# Mutating an antibody Fv against a WSC domain

The target was a WSC domain-containing protein from *Phanerochaete carnosa*.

Target sequence (residues cited without a prefix): MPCAIDNPQRVLANAIVSYLPGNTPYACTTLCAGKDYAYAGVEYGDECYCGTGYVDGVMPPAAELSDCSMLCSGGYYYYCGGSWRMQIYKFT

Starting Fv (heavy chain H: and light chain L:, each numbered sequentially): VH: EVQLVESGGGLVQPGGSLRLSCAASGFTFSNYFMTWVRQAPGKGLEWIGYIFGSSGITYYASWAKSRSTISRDTSKNTVYLQMGSLRAEDMAVYYCARDPHANPSEREAWGQGTTVTVSS VL: AIRMTQSPSSFSASTGDRVTITCQASESVYNDLSWYQQKPGKAPKLLIYYASYLQSGVPSRFSGSGSGTDFTLTISSLQPEDFATYYCAQDYSSSPDFLVFGGGTKVEIK

Folding the sequences together gives this model.
């Protein structure tokens, strides 16, 4: 999902969060894949979420793409979500 | 124990500048957004800006961006606010705060504030 | 910029009263709305985030409701320590300013 609305209970199931000083979509997906998670999400610039799927198997609501316009902590060329806005990547 | 201590307040002249410090202890601020907020006497809260502790990327309120700079020194665990072209309406208590967005069950941490008085 | 309007600006109440404070955004902020409490001479304290979630350590007599443009903070039974000024704040990602406070509501003892 290019930009999803998150909530305080989180939209990724069994989620763990890492604060990455070098956060990018690539850094986060690499971290989560290395921990055997199938889902990764970047939010609020430096937050990297790893999860096993969507909570209750329900896709989160889509946000406007402009809501995911916070710069990543890992560089000026990447967006890493926003306040309560997660960019979600599924990988196998 | 998490603590935030603002300093650098005092009396300034109109047209002058301020440089405030926010010293953090009990946590590594590189993992957090740090925030400046001010409050004029008898008035409401007014957001000034955010800074990422790690990257130094900053965001400013529209009214503040032309005359404010937020910066940090990671070796001192300290955030700074510099503001120029001061006016009477800049007289306020200035607060810094930590934003634990990723873990909202953590308490937000605020300093006790530092007071800036602008002479008439 | 998104404007936040609180009402009332102040009012008097008694211990035990049910208190309702409203906040209106000039444009939708979805659920990206928080409530803060501030006592004289003290820093603000976060009470409610994401419109309706209680911050850790906040008594259950506080509740938040609403979404979009209209939000409400409710204190079900006012206690002596609840006489304070309350602020709403929006943090909607696409807002021109990332954080905008309302003007505040002062709850005074009758």
């Amino acid at each position: 999902m290019p930009c999803a609305i998150d909530n305080p209970q989180r939209v990724l199931a069994n989620a763990i969060v890492s604060y990455l000083p070098g956060n990018t979509p690539y850094a986060c997906t690499t971290l989560c894949a290395g921990k055997d998670y199938a889902y990764a999400g970047v939010e609020y610039g430096d937050e990297c979420y790893c999860g096993t799927g969507y909570v209750d198997g329900v896709m989160p609501p889509a946000a406007e793409l402009s809501d995911c316009s916070m710069l990543c902590s890992g560089g000026y060329y990447y967006y890493c979500g926003g306040s309560w806005r997660m960019q979600i990547y599924k990988f196998t | 124990e998490v603590q935030l201590v603002e300093s650098g307040g005092g009396l300034v002249q109109p047209g002058g500048s301020l440089r405030l410090s926010c010293a953090a202890s009990g946590f590594t601020f590189s993992n957090y957004f740090m925030t400046w907020v001010r409050q004029a006497p008898g008035k409401g809260l007014e957001w000034i800006g955010y800074i990422f502790g790690s990257s130094g990327i900053t965001y400013y309120a529209s009214w503040a961006k032309s005359r404010s700079t937020i910066s940090r020194d990671t070796s001192k665990n300290t955030v700074y606010l510099q503001m120029g072209s001061l006016r009477a309406e800049d007289m306020a208590v200035y607060y810094c705060a930590r934003d634990p967005h990723a873990n909202p069950s953590e308490r937000e941490a605020w300093g006790q504030g530092t007071t800036v008085t602008v002479s008439s | 910029a998104i404007r936040m309007t609180q009402s009332p600006s102040s009012f008097s109440a008694s211990t035990g009263d049910r208190v309702t404070i409203t906040c209106q955004a000039s444009e939708s902020v979805y659920n990206d709305l928080s409530w803060y409490q501030q006592k004289p001479g003290k820093a603000p304290k976060l009470l409610i985030y994401y419109a309706s979630y209680l911050q850790s350590g906040v008594p259950s007599r506080f509740s938040g409701s609403g979404s979009g443009t209209d939000f409400t903070l409710t204190i079900s039974s006012l206690q002596p320590e609840d006489f304070a000024t309350y602020y709403c704040a929006q943090d909607y990602s696409s807002s021109p300013d990332f954080l905008v406070f309302g003007g505040g509501t002062k709850v005074e003892i009758k």

All structures and binding effects described here came from computation, not measurement.

## The heavy-chain face around Tyr44 and Met70

Design 1 altered the binder by H:Phe33His, H:Phe52Arg, H:Pro104Ala and L:Tyr30Gly. Its predicted grip stayed about the same. H:His33 kept the packing on Tyr44 and traded Met70 for a hydrogen bond to Asp46, while H:Arg52 left Asp46 to bond with Ser73 and the Leu71 backbone. H:Ala104 met Trp84, but L:Gly30 lost Ile5. Gains and losses may have cancelled, and the start remained the parent sequence.

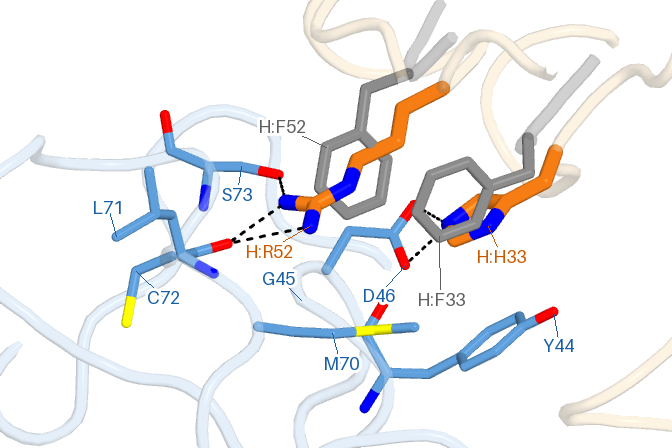
H:Phe52Arg and H:Phe33His near Tyr44, Asp46, Leu71 and Ser73, with old side chains gray, new ones orange and target residues blue. Here and below, any dashes link polar atoms that lie close in one sampled model; the text follows the consensus of the predictions, so the two can differ.

Relative to the parent sequence, design 2, with H:Tyr50Ser and L:Phe98Asp, was predicted to bind worse. H:Tyr50 had only grazed Tyr44, whereas L:Phe98 had rested against Met70; neither replacement held a contact. A carboxylate is a poor partner for methionine, although the two mutations were not separated.

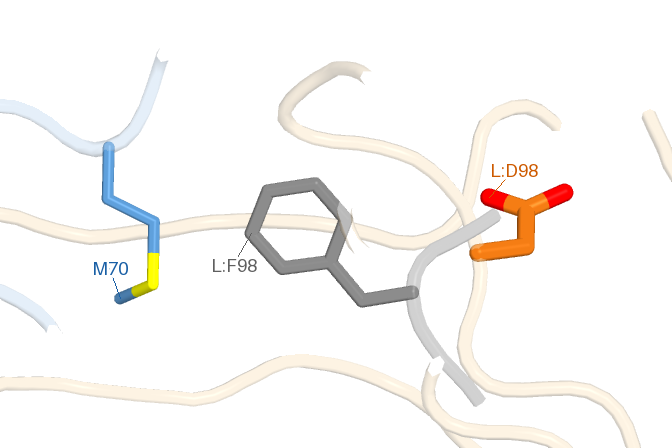
L:Phe98Asp beside Met70.

## The surface around Trp84 and Pro8

With H:Phe52Arg, H:Ile57Asn, H:His101Arg and L:Ser93Asp in place, design 3 underperformed the parent sequence in the predictions. H:His101 had lain against Tyr44 and Trp84, hydrogen-bonding to Glu47 and the Trp84 backbone. Arginine only brushed the target, and neighboring H:Ala102 lost its backbone bonds, suggesting that the longer side chain did not fit. H:Asn57 also gave up packing on Leu71 and Tyr76, so the cost may have been shared.

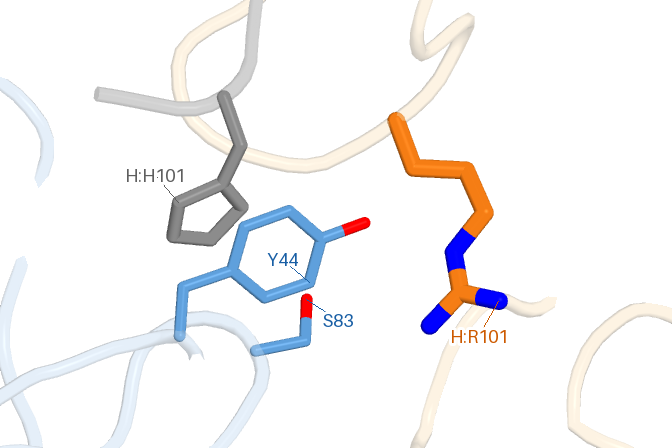
H:His101Arg near Tyr44 and Ser83, with the old binder laid onto the new pose.

Once L:Tyr50Ser was introduced in design 4, the modelled binder held the target more loosely. Tyrosine had covered Asn7, Pro8 and Trp84 and hydrogen-bonded to the Asp6 backbone. Serine kept only Pro8, apparently lacking both the ring's surface and its reach.

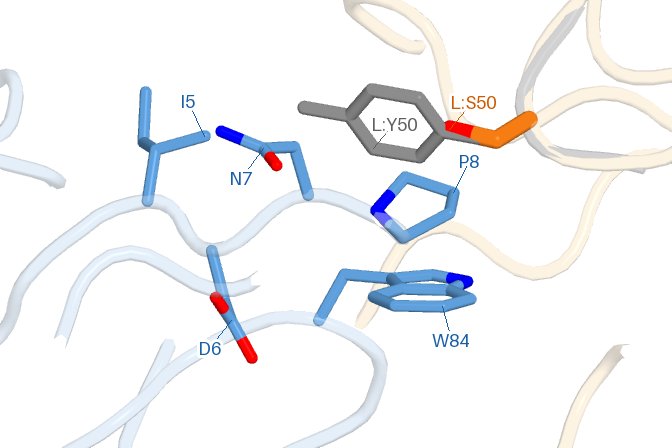
L:Tyr50Ser with Asp6, Asn7, Pro8 and Trp84.

## CDR-H2 and the patch around Asp46

Predicted affinity for design 5, carrying H:Phe52Trp, L:Tyr49Lys, L:Tyr53Phe and L:Asp91Leu, went down sharply. Originally, H:Phe52 had touched Asp46, both tyrosines had leaned on Pro8, and L:Asp91 had hydrogen-bonded to Ser83. Leucine cannot make that side-chain bond, but the variant could not be placed reliably, so the cause stayed unresolved.

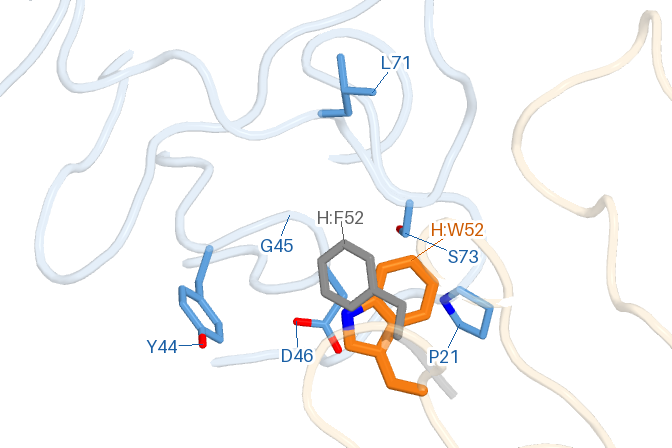
H:Phe52Trp with Pro21, Tyr44, Asp46 and Ser73.

Design 6 altered the binder by H:Phe52Met alone. Its predicted grip was thereby tightened. Methionine kept Asp46 and added Gly45 and Ser73, while H:Pro104 settled against Pro8 and Trp84 and L:Phe98 lost Met70. A flexible chain may have suited this polar patch better than a rigid ring. This became the parent sequence.

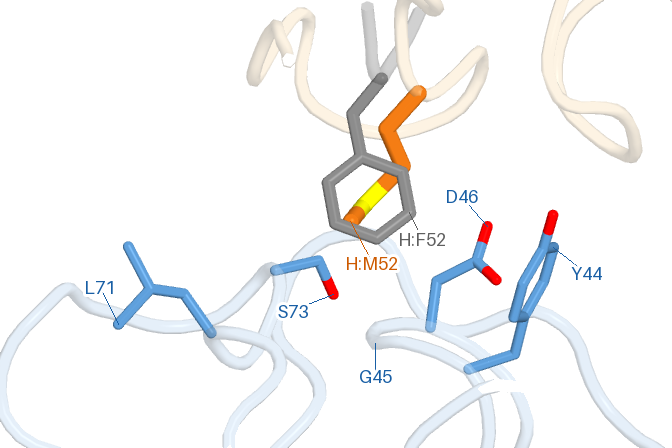
H:Phe52Met with Gly45, Asp46 and Ser73.

## The stretch from Ser83 to Arg85

Relative to the new parent sequence, design 7, with H:Tyr59Ile, H:Ala102Asn, L:Tyr53Met and L:Ser94His, was expected to bind worse. H:Asn102 gained bonds to Ser83 and the Trp84 backbone but abandoned alanine's packing on Tyr19 and Glu47. H:Ile59 lost the bond to the Leu71 backbone, and L:His94 lost those to the Ser66 and Asp67 backbones. L:Met53 still met Pro8. The new polar contacts apparently did not repay the losses.

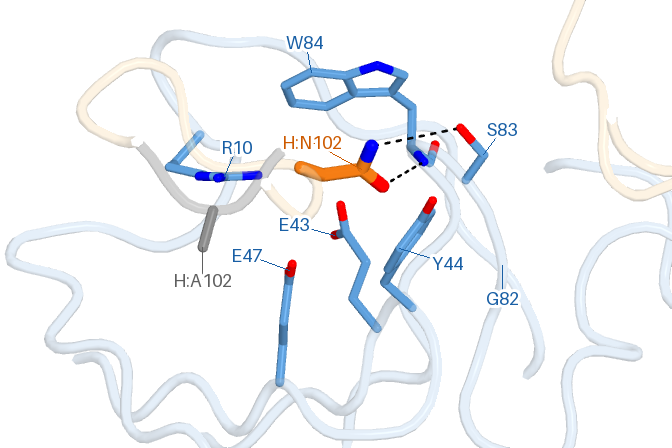
H:Ala102Asn among Arg10, Tyr44, Glu47, Ser83 and Trp84.

With L:Asp32Gly in place, design 8 was predicted to underperform the parent sequence by a wide margin. The salt bridge to Arg85 vanished, leaving glycine in faint contact with Trp84, and L:Ser94 lost its bonds to the Ser66 and Asp67 backbones. The charge pair probably also helped hold CDR-L3 against the target.

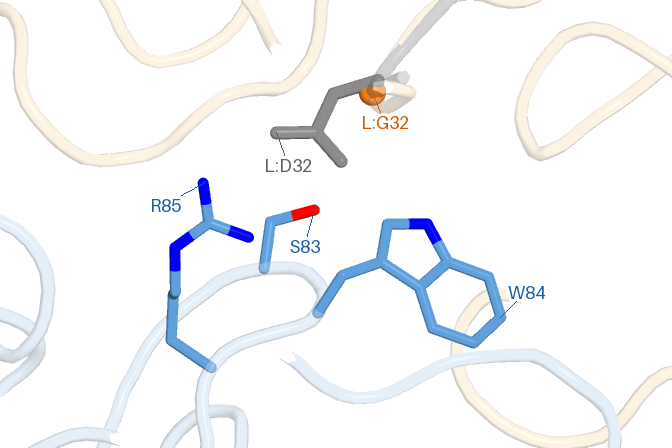
L:Asp32Gly with Ser83, Trp84 and Arg85.

## The CDR-H2 and CDR-L3 contacts

Once H:Phe33His, H:Met52Arg, H:Ser105Thr and L:Ser93Asp were introduced in design 9, computed binding loosened. H:His33 and H:Arg52 stayed on the stretch from Tyr44 to Asp46, and H:Thr105, like serine, made no lasting contact. L:Asp93, however, lost Asp67 and Gly82, and L:Ser94 lost its hydrogen bonds. Repulsion from Asp67 was plausible, though the same aspartate had found a place against Ser83 in design 3.

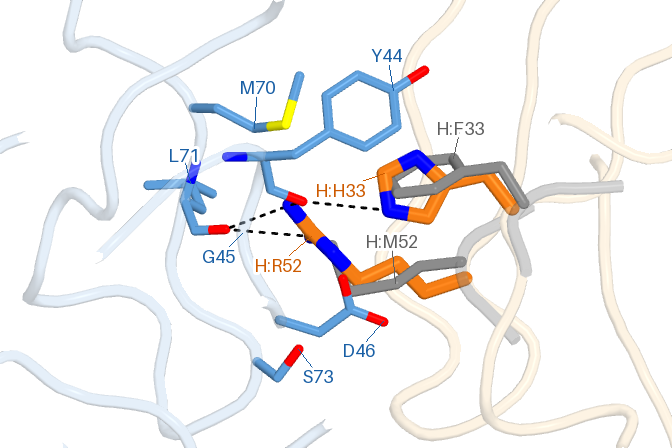
H:Met52Arg and H:Phe33His with Tyr44, Gly45, Asp46 and Met70.

Predicted affinity for design 10, carrying H:Met52Glu, L:Tyr53Phe, L:Asp91Thr and L:Ser94Tyr, fell steeply. No dependable complex emerged, so contacts could not explain it. Glutamate might have been repelled by Asp46, and the CDR-L3 mutations replaced residues that had bonded to Ser83, Ser66 and Asp67.

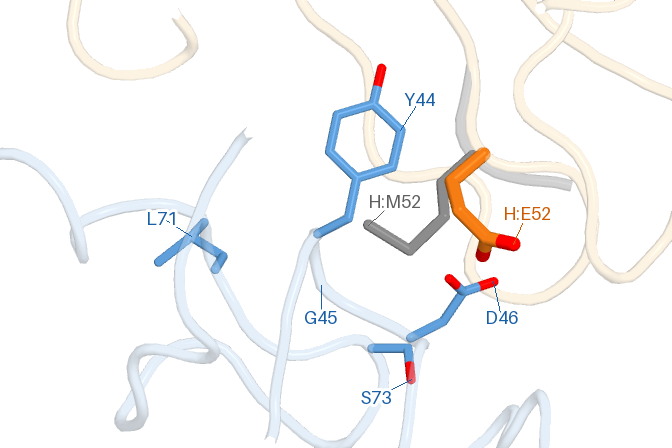
H:Met52Glu near Gly45, Asp46 and Ser73, with the variant laid onto the earlier design's pose.

Design 11 altered the binder by H:Met52Gly and H:Glu106Asp. Its modelled grip was kept roughly as it was, and the parent sequence was retained. Glycine gave up methionine's contacts, H:Tyr59 picked up Met70, and neither acid at H:106 engaged the target. This suggested that design 6 had owed more to removing the ring than to methionine's own packing.

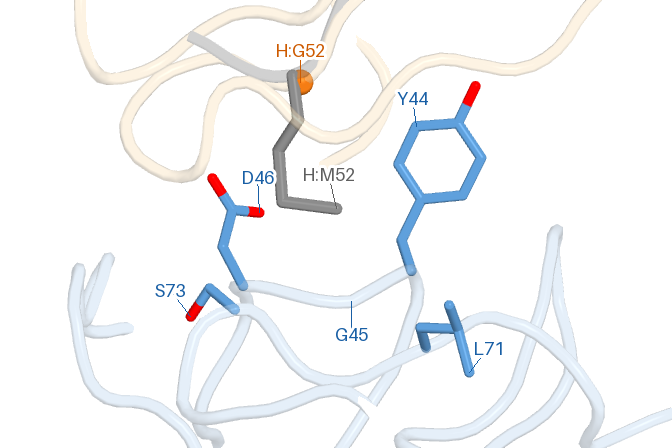
H:Met52Gly with Gly45, Asp46 and Ser73.

Relative to the parent sequence, design 12, with L:Tyr53Phe, L:Asp91Glu, L:Ser93Ile and L:Ser94Leu, was predicted to bind far worse. L:Phe53 kept Pro8, but the longer L:Glu91 lost the bonds to Ser83. L:Ile93 and L:Leu94 replaced hydrogen bonds to Ser66 and Asp67 with simple packing. Covering polar groups without bonding to them was probably costly, though no mutation was isolated.

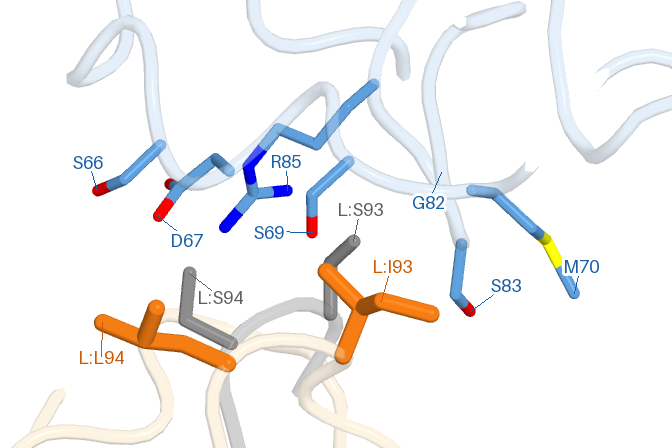
L:Ser93Ile and L:Ser94Leu with Ser66, Asp67, Met70 and Ser83.

## CDR-H1 and CDR-H3 around Tyr19 and Tyr44

With H:Phe33Leu and L:Tyr49Leu in place, design 13 outperformed the parent sequence in the predictions and replaced it. H:Leu33 kept Tyr44, while the framework residue L:Leu49 kept Pro8 and added Trp84. H:His101 gained packing on Glu47 and H:Ala102 on Val17, although H:Tyr59 lost its bond to Leu71. Together, the smaller hydrophobic side chains may have let CDR-H3 sit closer.

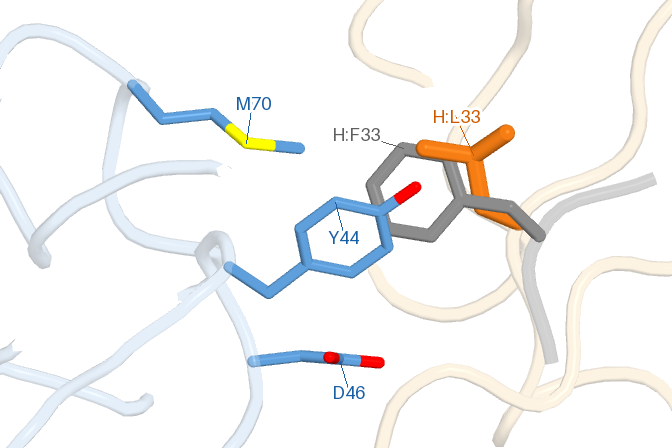
H:Phe33Leu with Tyr44, Asp46 and Met70.

Once H:Asn31Tyr, H:Leu33Ala, H:Tyr50Leu and H:Pro100Gly were introduced in design 14, the modelled binder held the target more tightly. H:Tyr31 lay against Tyr19 as asparagine had, perhaps offering a broader surface. H:Ala33 released Tyr44, H:Leu50 released Met70, and H:Gly100, like proline, had no steady contact. Meanwhile H:Met52 reached Tyr44 and H:Tyr59 regained the Leu71 backbone. The mutated residues' contacts did not readily explain the gain; the loops may have resettled. All four mutations entered the parent sequence.

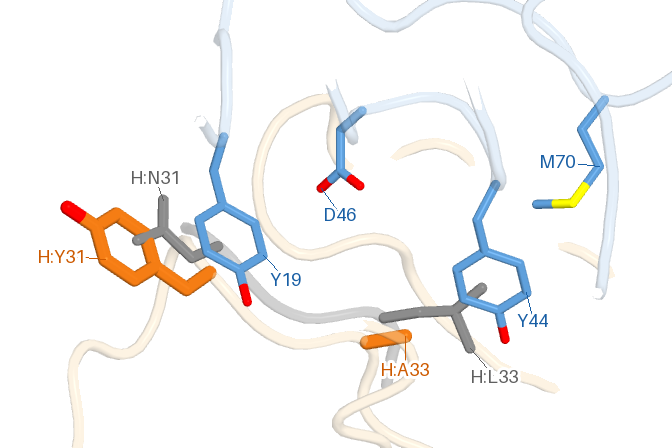
H:Asn31Tyr and H:Leu33Ala with Tyr19, Tyr44, Asp46 and Met70.

Predicted affinity for design 15, carrying only H:Ala102Asn, went down. Alanine had nestled against Val17 and Tyr19. Asparagine instead bonded to Glu43, Glu47 and the Trp84 backbone, while H:His101 lost Tyr44 and Glu47. As in design 7, extra hydrogen bonds came at the expense of alanine's packing, suggesting that this site preferred a small nonpolar residue.

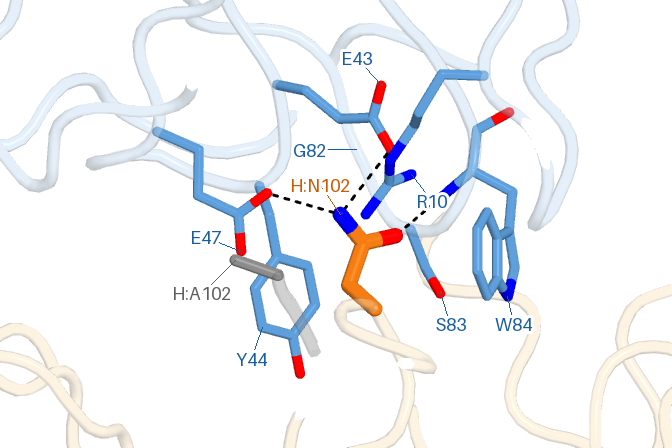
H:Ala102Asn near Glu43, Tyr44, Glu47 and Trp84, with the old binder laid onto the new pose.

## The whole interface

Design 14 was the best overall, with far better predicted binding than the start. It carried H:Asn31Tyr, H:Phe33Ala, H:Tyr50Leu, H:Phe52Met, H:Pro100Gly and L:Tyr49Leu.

Final sequence: VH: EVQLVESGGGLVQPGGSLRLSCAASGFTFSYYAMTWVRQAPGKGLEWIGLIMGSSGITYYASWAKSRSTISRDTSKNTVYLQMGSLRAEDMAVYYCARDGHANPSEREAWGQGTTVTVSS VL: AIRMTQSPSSFSASTGDRVTITCQASESVYNDLSWYQQKPGKAPKLLILYASYLQSGVPSRFSGSGSGTDFTLTISSLQPEDFATYYCAQDYSSSPDFLVFGGGTKVEIK

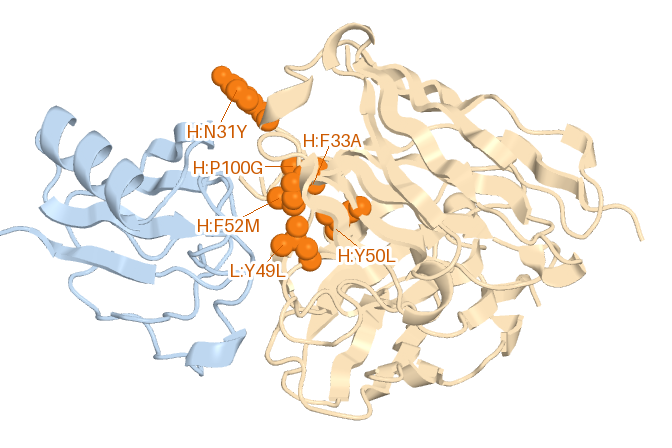
The final complex, with the target pale blue, the binder pale orange and side chains that differ from the start as orange spheres.

The predictions most clearly favored aspartate at L:32 to pair with Arg85, tyrosine at L:50 to span Pro8 and Trp84, alanine at H:102 against Val17 and Tyr19, and methionine over phenylalanine at H:52. Each preference rested on a single mutation.

Less directly, combined mutations favored keeping H:His101 against Tyr44, Glu47 and Trp84, H:Tyr59 at the Leu71 backbone, and the short polar L:Asp91, L:Ser93 and L:Ser94 facing Ser83, Ser66 and Asp67. They also favored smaller aliphatic residues at H:33, H:50 and L:49, alongside tyrosine at H:31 and glycine at H:100.

The predictions argued against stripping L:32 or L:50 of their reach, enlarging H:101 or H:102, placing acids opposite Asp46, Asp67 or Met70, and making the polar positions of CDR-L3 hydrophobic. Overall, they favored preserving the polar anchors while trimming selected aromatic bulk around them.